Q: How can a nanobody grip a surface where exposed backbone, acidic side chains and a few nonpolar groups lie side by side? That is the problem posed by this site on dynein light chain from Didymodactylos carnosus.

The target sequence is: MSSIKSTSSSHVKASEMNSRMEQDAVEVAREALSRASSEREAAEHIKRHFDQKHRPNNWSCIVGRNFGSYVSYAQDHFINFSVGPTDVLLFRNS

The starting nanobody is: DVQLVESGGGLVQPGGSLRLSCAASESIVNKYRMAWYRQGPGEQRELVAVIYYNGGLNYADSVKGRFTISRDNAKNMVYLLMSNLRPEDTAVYYCNRRSDDPWGQGTQVTVSS

The predicted pose of the binder on its target:
Amino acid sequence: MSSIKSTSSSHVKASEMNSRMEQDAVEVAREALSRASSEREAAEHIKRHFDQKHRPNNWSCIVGRNFGSYVSYAQDHFINFSVGPTDVLLFRNS
Amino acid sequence: DVQLVESGGGLVQPGGSLRLSCAASESIVNKYRMAWYRQGPGEQRELVAVIYYNGGLNYADSVKGRFTISRDNAKNMVYLLMSNLRPEDTAVYYCNRRSDDPWGQGTQVTVSS
């Protein structure tokens, strides 16, 4: 499957991040989804990016379609958004 | 971009009450944490109250039990109900959703005898 260009629209569903972190989340997700061969690979890429850039390194990421979620997370370190048809949940564990 | 406009401030006697309003230009108050901050004369801006996207609440110790944050998703409004006001509550009050968003004009609350 050829790489999909990062032209898909993004839509924030819920956020407890500042605007800089929110923008970083959306940008890295677009890159990860365009390059990864699976949703798990995309989730790993996003999680590793956030572990490196937004300490402490205790982030979790879920990528997929049509899933429900309800998770505990560190205050102000949570976002749920979509990139095209794909949902991304990204949060830092406490 | 989303605009937030504060209103409802005024002059009130100690022990009095006011309700502040924060009007959002778009339907976003149930998608983001929303917060009230205040800045008194010569002071740094401080967090007063937070309502999280899922409805959880948090308050600064100095206002706990006296202030109540709430929202009305249908009207895109966030409120701060202030009761038993004290002179030290005198400040410009601001609402904000993301901590690095630009600040609005705020609304002045003055508590004096």

A: It has to replace the water around polar groups with suitable partners while covering nonpolar surface. The site spans the target's strand from Val12 to Ser15, the following loop and helix through Glu22, and loop residues Tyr70, Tyr73, Gln75 and Asp76. Numbering is sequential along each chain, without an antibody scheme. Every structure and outcome here is computed, and none is measured.

Q: What does Asp100Lys, in the binder's CDR3, do?

A: It is predicted to destabilize the complex severely. Asp100 lies against the target's Asn18 and Ser19, hydrogen-bonds to Ser19 and the backbone of Ser19 and Arg20, and forms a salt bridge with Arg20. The lysine mutant has no reliable pose. Backbone NH groups at the start of a helix welcome a carboxylate, which lysine probably cannot replace.

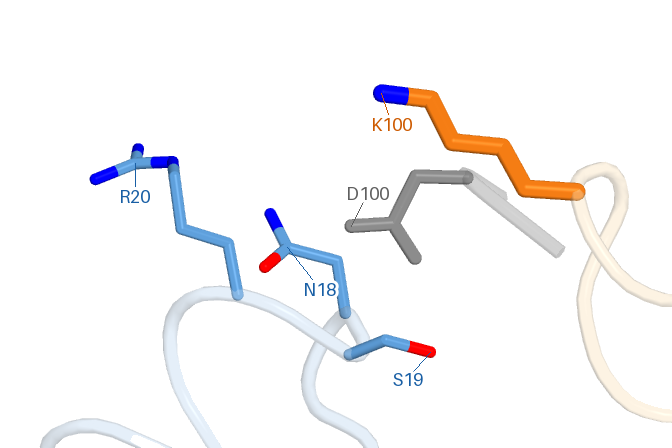
Asp100Lys is shown with the old side chain in gray, the new one in orange, and the target's Asn18, Ser19 and Arg20 in blue. The close-ups each come from a single predicted structure, whose polar contacts are dashed; the discussion ignores those that don't recur across predictions.

Q: And Arg98Thr + Asp101Leu, in the same loop?

A: This mutant ranks far lower and cannot be placed with confidence. Arg98 rests against the target's Asn18 and Ser19 and pairs with Glu22, while Asp101 only grazes Ser19. Losing the salt bridge could matter, but the pair cannot show which change is responsible.

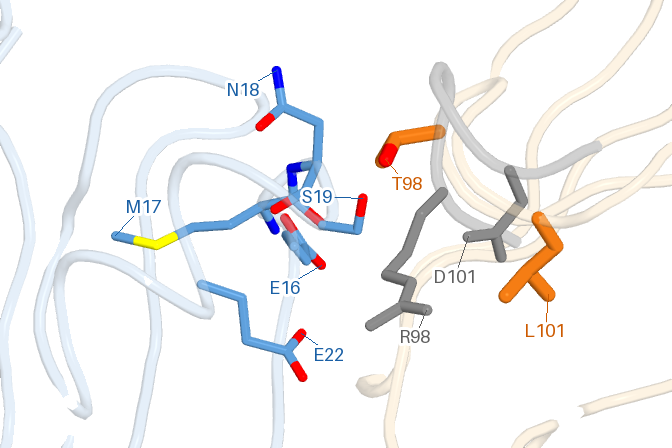
Arg98Thr + Asp101Leu is overlaid on the earlier pose, beside the target's Glu16, Met17, Asn18, Ser19 and Glu22.

Q: How does Tyr52Ile fare in CDR2?

A: It is predicted to bind more tightly and becomes the running best. Tyrosine touches the target's Glu16 and hydrogen-bonds to Gln75; isoleucine keeps only the Glu16 contact. The binder's Tyr53 loses a backbone hydrogen bond to Glu16, while its Tyr32 gains contact with Glu22. Perhaps the smaller side chain lets the interface settle differently.

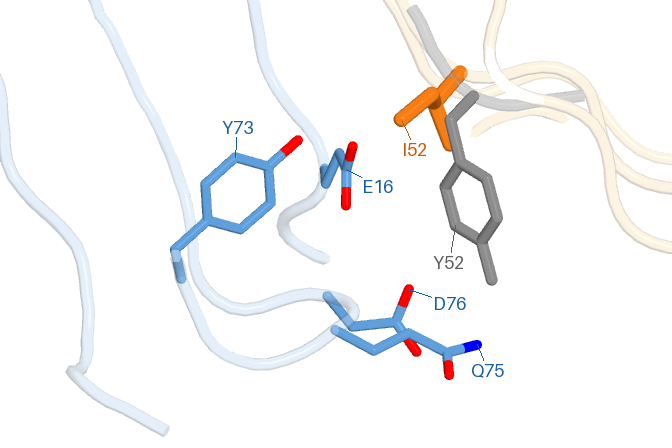
Tyr52Ile appears with the target's Glu16, Tyr73, Gln75 and Asp76.

Q: What about Tyr53Asp next door?

A: The change is predicted to be strongly deleterious. Tyr53 now sits against the target's Ala14, Tyr73 and Phe78, and with aspartate no dependable pose emerges. A negative charge may be unwelcome beside these largely nonpolar groups and the target's Glu16.

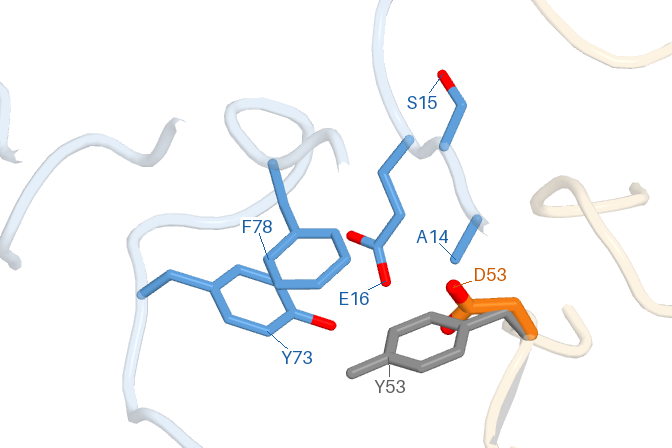
Tyr53Asp is superimposed on the earlier pose, with the target's Ala14, Ser15, Glu16, Tyr73 and Phe78.

Q: What comes of Asn58Arg + Ser99Arg?

A: Together they are predicted to stabilize the complex, and both are carried forward. In CDR2, Asn58 has no lasting contact, whereas Arg58 reaches the target's Gln75. In CDR3, Ser99 brushes Asn18, whereas Arg99 forms a salt bridge with Asp76. Long cationic side chains plausibly suit this acidic area, though neither can be credited separately.

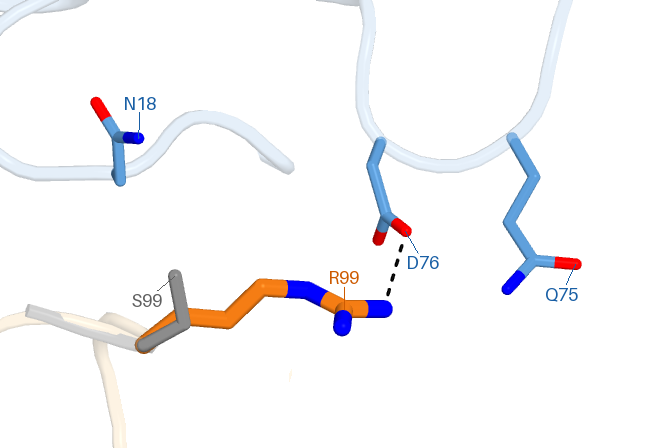
Ser99Arg is shown near the target's Asn18, Gln75 and Asp76.

Q: What does Asp101Leu do by itself?

A: It ranks far below the running best, with no trustworthy pose. Aspartate's faint contact with the target's Ser19 does not explain this. Since the change is damaging alone, the earlier double mutant says little about Arg98.

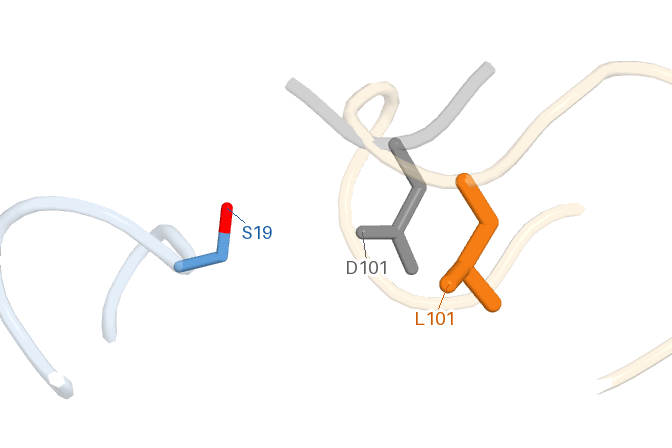
Asp101Leu is drawn with the target's Ser19.

Q: How does Asn54Gln, in CDR2, compare?

A: Much weaker binding is predicted. Asparagine hardly meets the target's Tyr70; the longer glutamine lies against it and hydrogen-bonds to Tyr73. However, the binder's Tyr53 loses its contact with Tyr73. The new bond may come at the expense of the loop's fit.

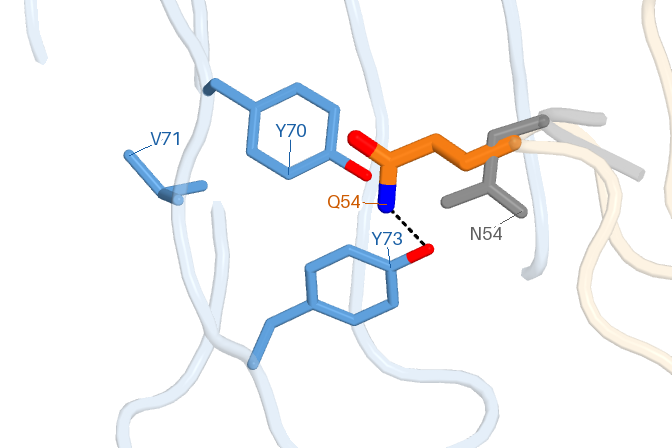
Asn54Gln appears beside the target's Tyr70, Val71 and Tyr73.

Q: And Arg99Phe?

A: It is predicted to be neutral, so Arg99 stays. The salt bridge to the target's Asp76 disappears, and phenylalanine finds no consistent partner. That bridge seems dispensable, which hints that Arg58 matters more in the earlier pair.

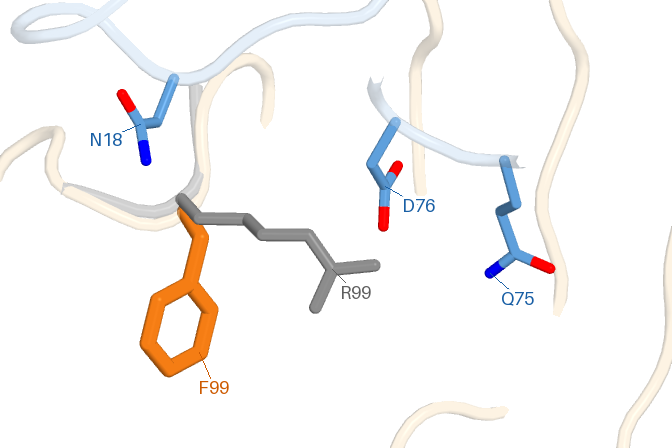
Arg99Phe is shown with the target's Asn18, Gln75 and Asp76.

Q: What happens with Arg33Gln in CDR1?

A: The mutant is predicted to bind much more weakly. Glutamine retains the backbone hydrogen bond with the target's Ser15 and the contact with Glu16, but the salt bridge to Asp76 becomes a plain hydrogen bond. Positive charge near these two acids appears important at this position.

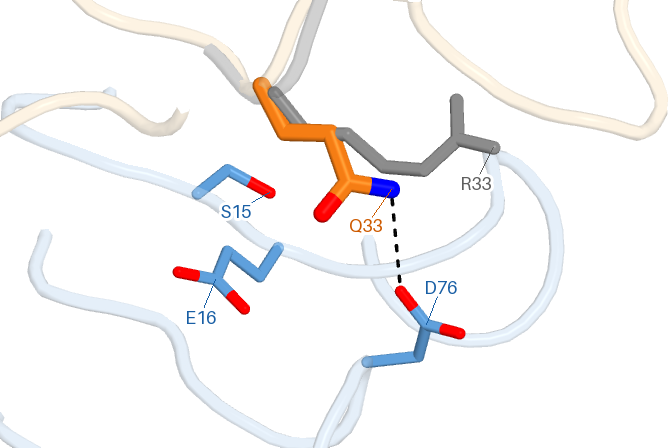
Arg33Gln is drawn with the target's Ser15, Glu16 and Asp76.

Q: Where does Asp100Arg land?

A: It ranks far lower. Aspartate hydrogen-bonds to the target's Ser19 and the backbone of Ser19 and Arg20, while the arginine mutant has no settled pose. Like lysine, arginine presumably offers bulk and positive charge where an acceptor is needed.

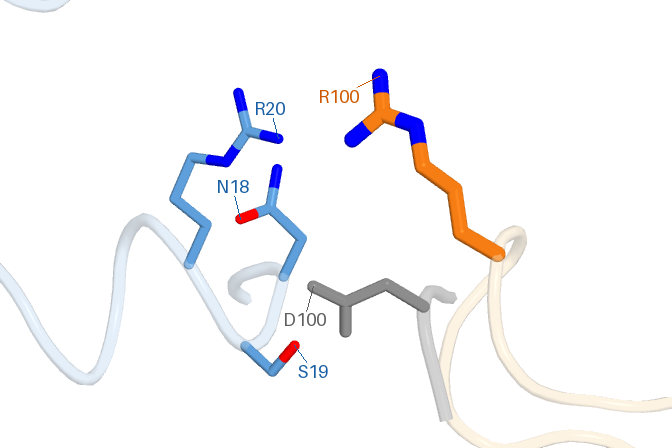
Asp100Arg appears with the target's Asn18, Ser19 and Arg20.

Q: What is the effect of Tyr53Ile?

A: It is predicted to destabilize the complex greatly. Isoleucine keeps the contacts with the target's Ala14 and Phe78, loses Tyr73, and gains Glu16, including a backbone hydrogen bond. These contacts do not account for so large a drop, but nonpolar character alone is evidently insufficient.

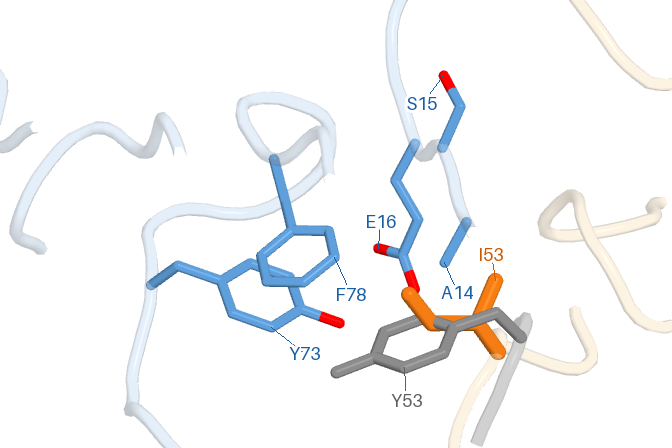
Tyr53Ile is shown among the target's Ala14, Ser15, Glu16, Tyr73 and Phe78.

Q: How about Gly56Lys, also in CDR2?

A: This change is predicted to be beneficial and joins the running best. Glycine makes no regular contact, and lysine only skims the target's Tyr70. The contacts leave the gain unexplained; attraction to the site's acidic residues is one possibility.

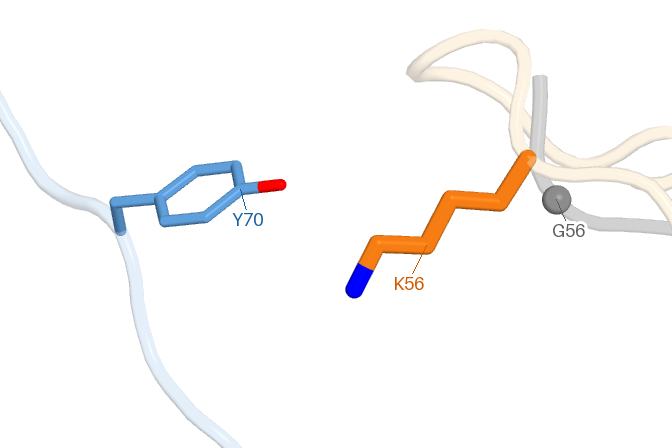
Gly56Lys is drawn with the target's Tyr70.

Q: What does Asp100Ser do?

A: It is predicted to be highly deleterious. Aspartate's hydrogen bonds to the target's Ser19 and Arg20 give way to an uncertain pose. Serine is small and uncharged, so bulk and repulsion cannot explain all the losses here. The carboxylate itself seems to be needed.

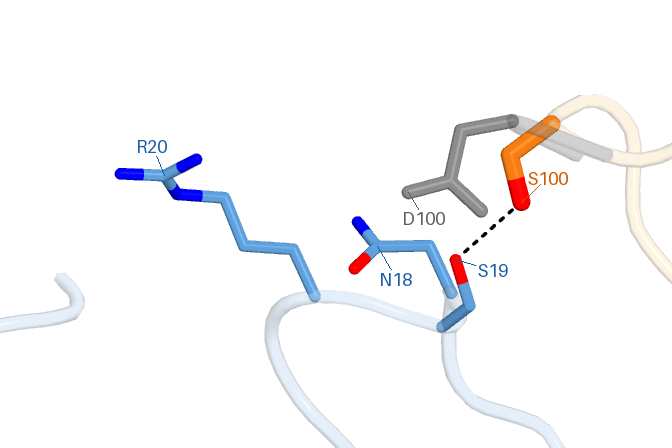
Asp100Ser appears beside the target's Asn18, Ser19 and Arg20.

Q: And Tyr32Asn, in CDR1?

A: The mutant falls far down the ranking and lacks a credible pose. Tyr32 covers the target's Val12, Ser15 and Glu22 and hydrogen-bonds to Glu22. Asparagine probably has neither the reach nor the flat surface to do both jobs.

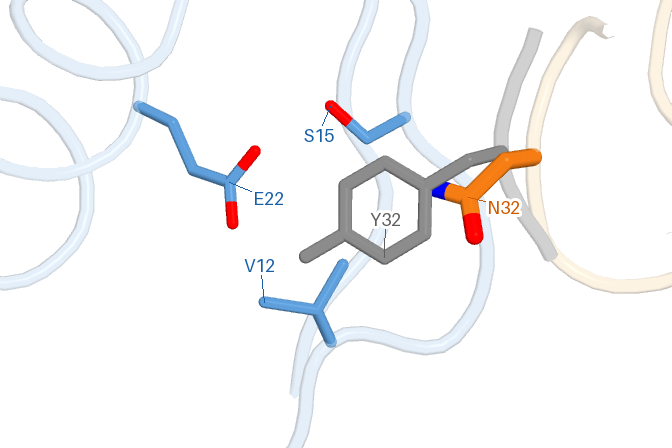
Tyr32Asn is shown with the target's Val12, Ser15 and Glu22.

Q: How does Tyr53Ser fare?

A: It ranks higher and becomes the running best. Of tyrosine's contacts with the target's Ala14, Tyr73 and Phe78, serine keeps only Ala14, so the ring is dispensable. Serine may suit the loop by avoiding both aspartate's charge and isoleucine's branched bulk, although the contacts do not explain the gain.

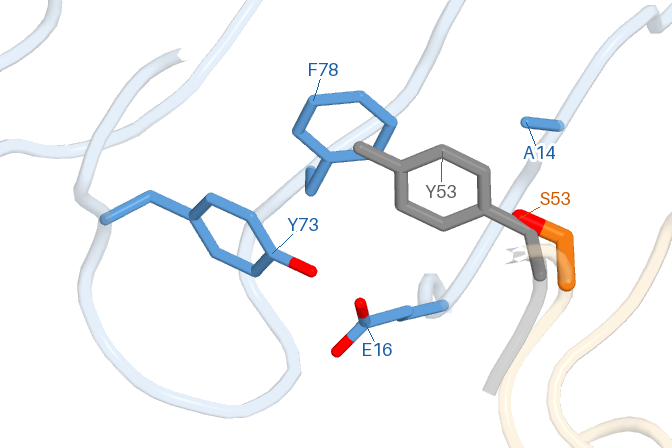
Tyr53Ser is drawn with the target's Ala14, Glu16, Tyr73 and Phe78.

Q: What about Asn30Ser in CDR1?

A: The ranking is essentially unchanged, and Asn30 is retained. Neither side chain touches the target consistently, which fits a neutral exchange of small polar residues.

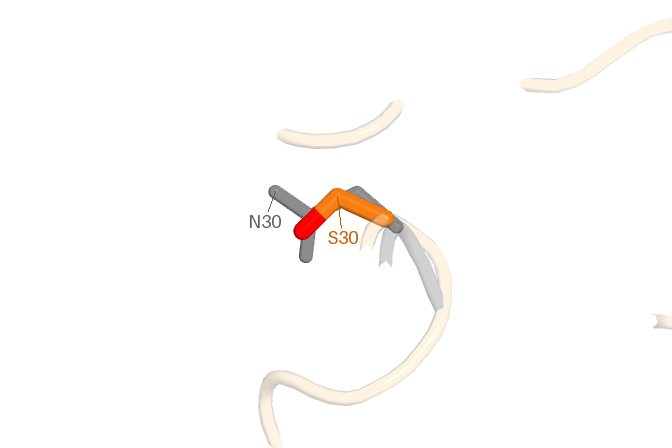
Asn30Ser is shown with no target residue near enough to draw.

Q: What comes of Tyr32Arg?

A: It is predicted to bind far more weakly. Arginine still touches the target's Val12 and forms a salt bridge with Glu22, but gives up tyrosine's contact with Ser15. The binder's Arg98 loses Glu22 and Ser19, and its Ile52 loses Glu16. New hydrogen bonds, from the binder's Ser53 to Glu16 and its Arg97 to the Met17 backbone, apparently do not compensate. The two arginines may compete for Glu22, and the asparagine result also suggests that the ring matters.

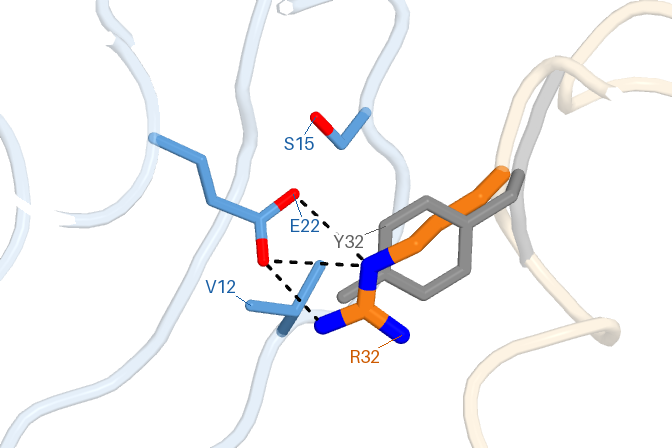
Tyr32Arg appears with the target's Val12, Ser15 and Glu22.

Q: Which design is best overall?

A: The one carrying Tyr52Ile + Tyr53Ser + Gly56Lys + Asn58Arg + Ser99Arg. It ranks far above the start, with a confidently predicted interface. Here Arg58 hydrogen-bonds to the target's Gln75 and pairs with Asp76, while Arg99 no longer makes a steady contact.

Its sequence is: DVQLVESGGGLVQPGGSLRLSCAASESIVNKYRMAWYRQGPGEQRELVAVIISNGKLRYADSVKGRFTISRDNAKNMVYLLMSNLRPEDTAVYYCNRRRDDPWGQGTQVTVSS

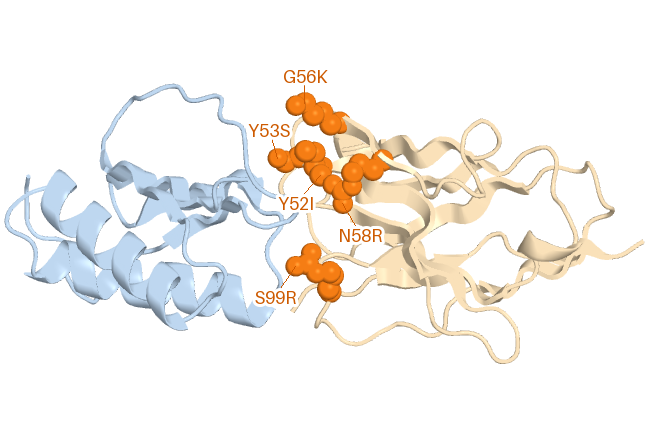
The final complex shows the target in pale blue, the binder in pale orange, and side chains that differ from the start as orange spheres.

Q: What does this target want from a binder?

A: The predictions favor backbone hydrogen bonds from binder residues 31 and 33 to the target's Ser15, tyrosine at 32 across Val12 and Glu22, arginine at 33 for Asp76, and aspartate at 100 at the start of the helix. Arg98 pairs with Glu22, though its contribution is never isolated. In CDR2, they favor isoleucine at 52, serine at 53, lysine at 56 and probably arginine at 58. Positions 30 and 99 tolerate the alternatives tried.

They disfavor replacing Tyr32, Arg33 or Asp100, as well as aspartate or isoleucine at 53, glutamine at 54 and leucine at 101. An added hydrogen bond or salt bridge is best judged together with the neighboring contacts it displaces.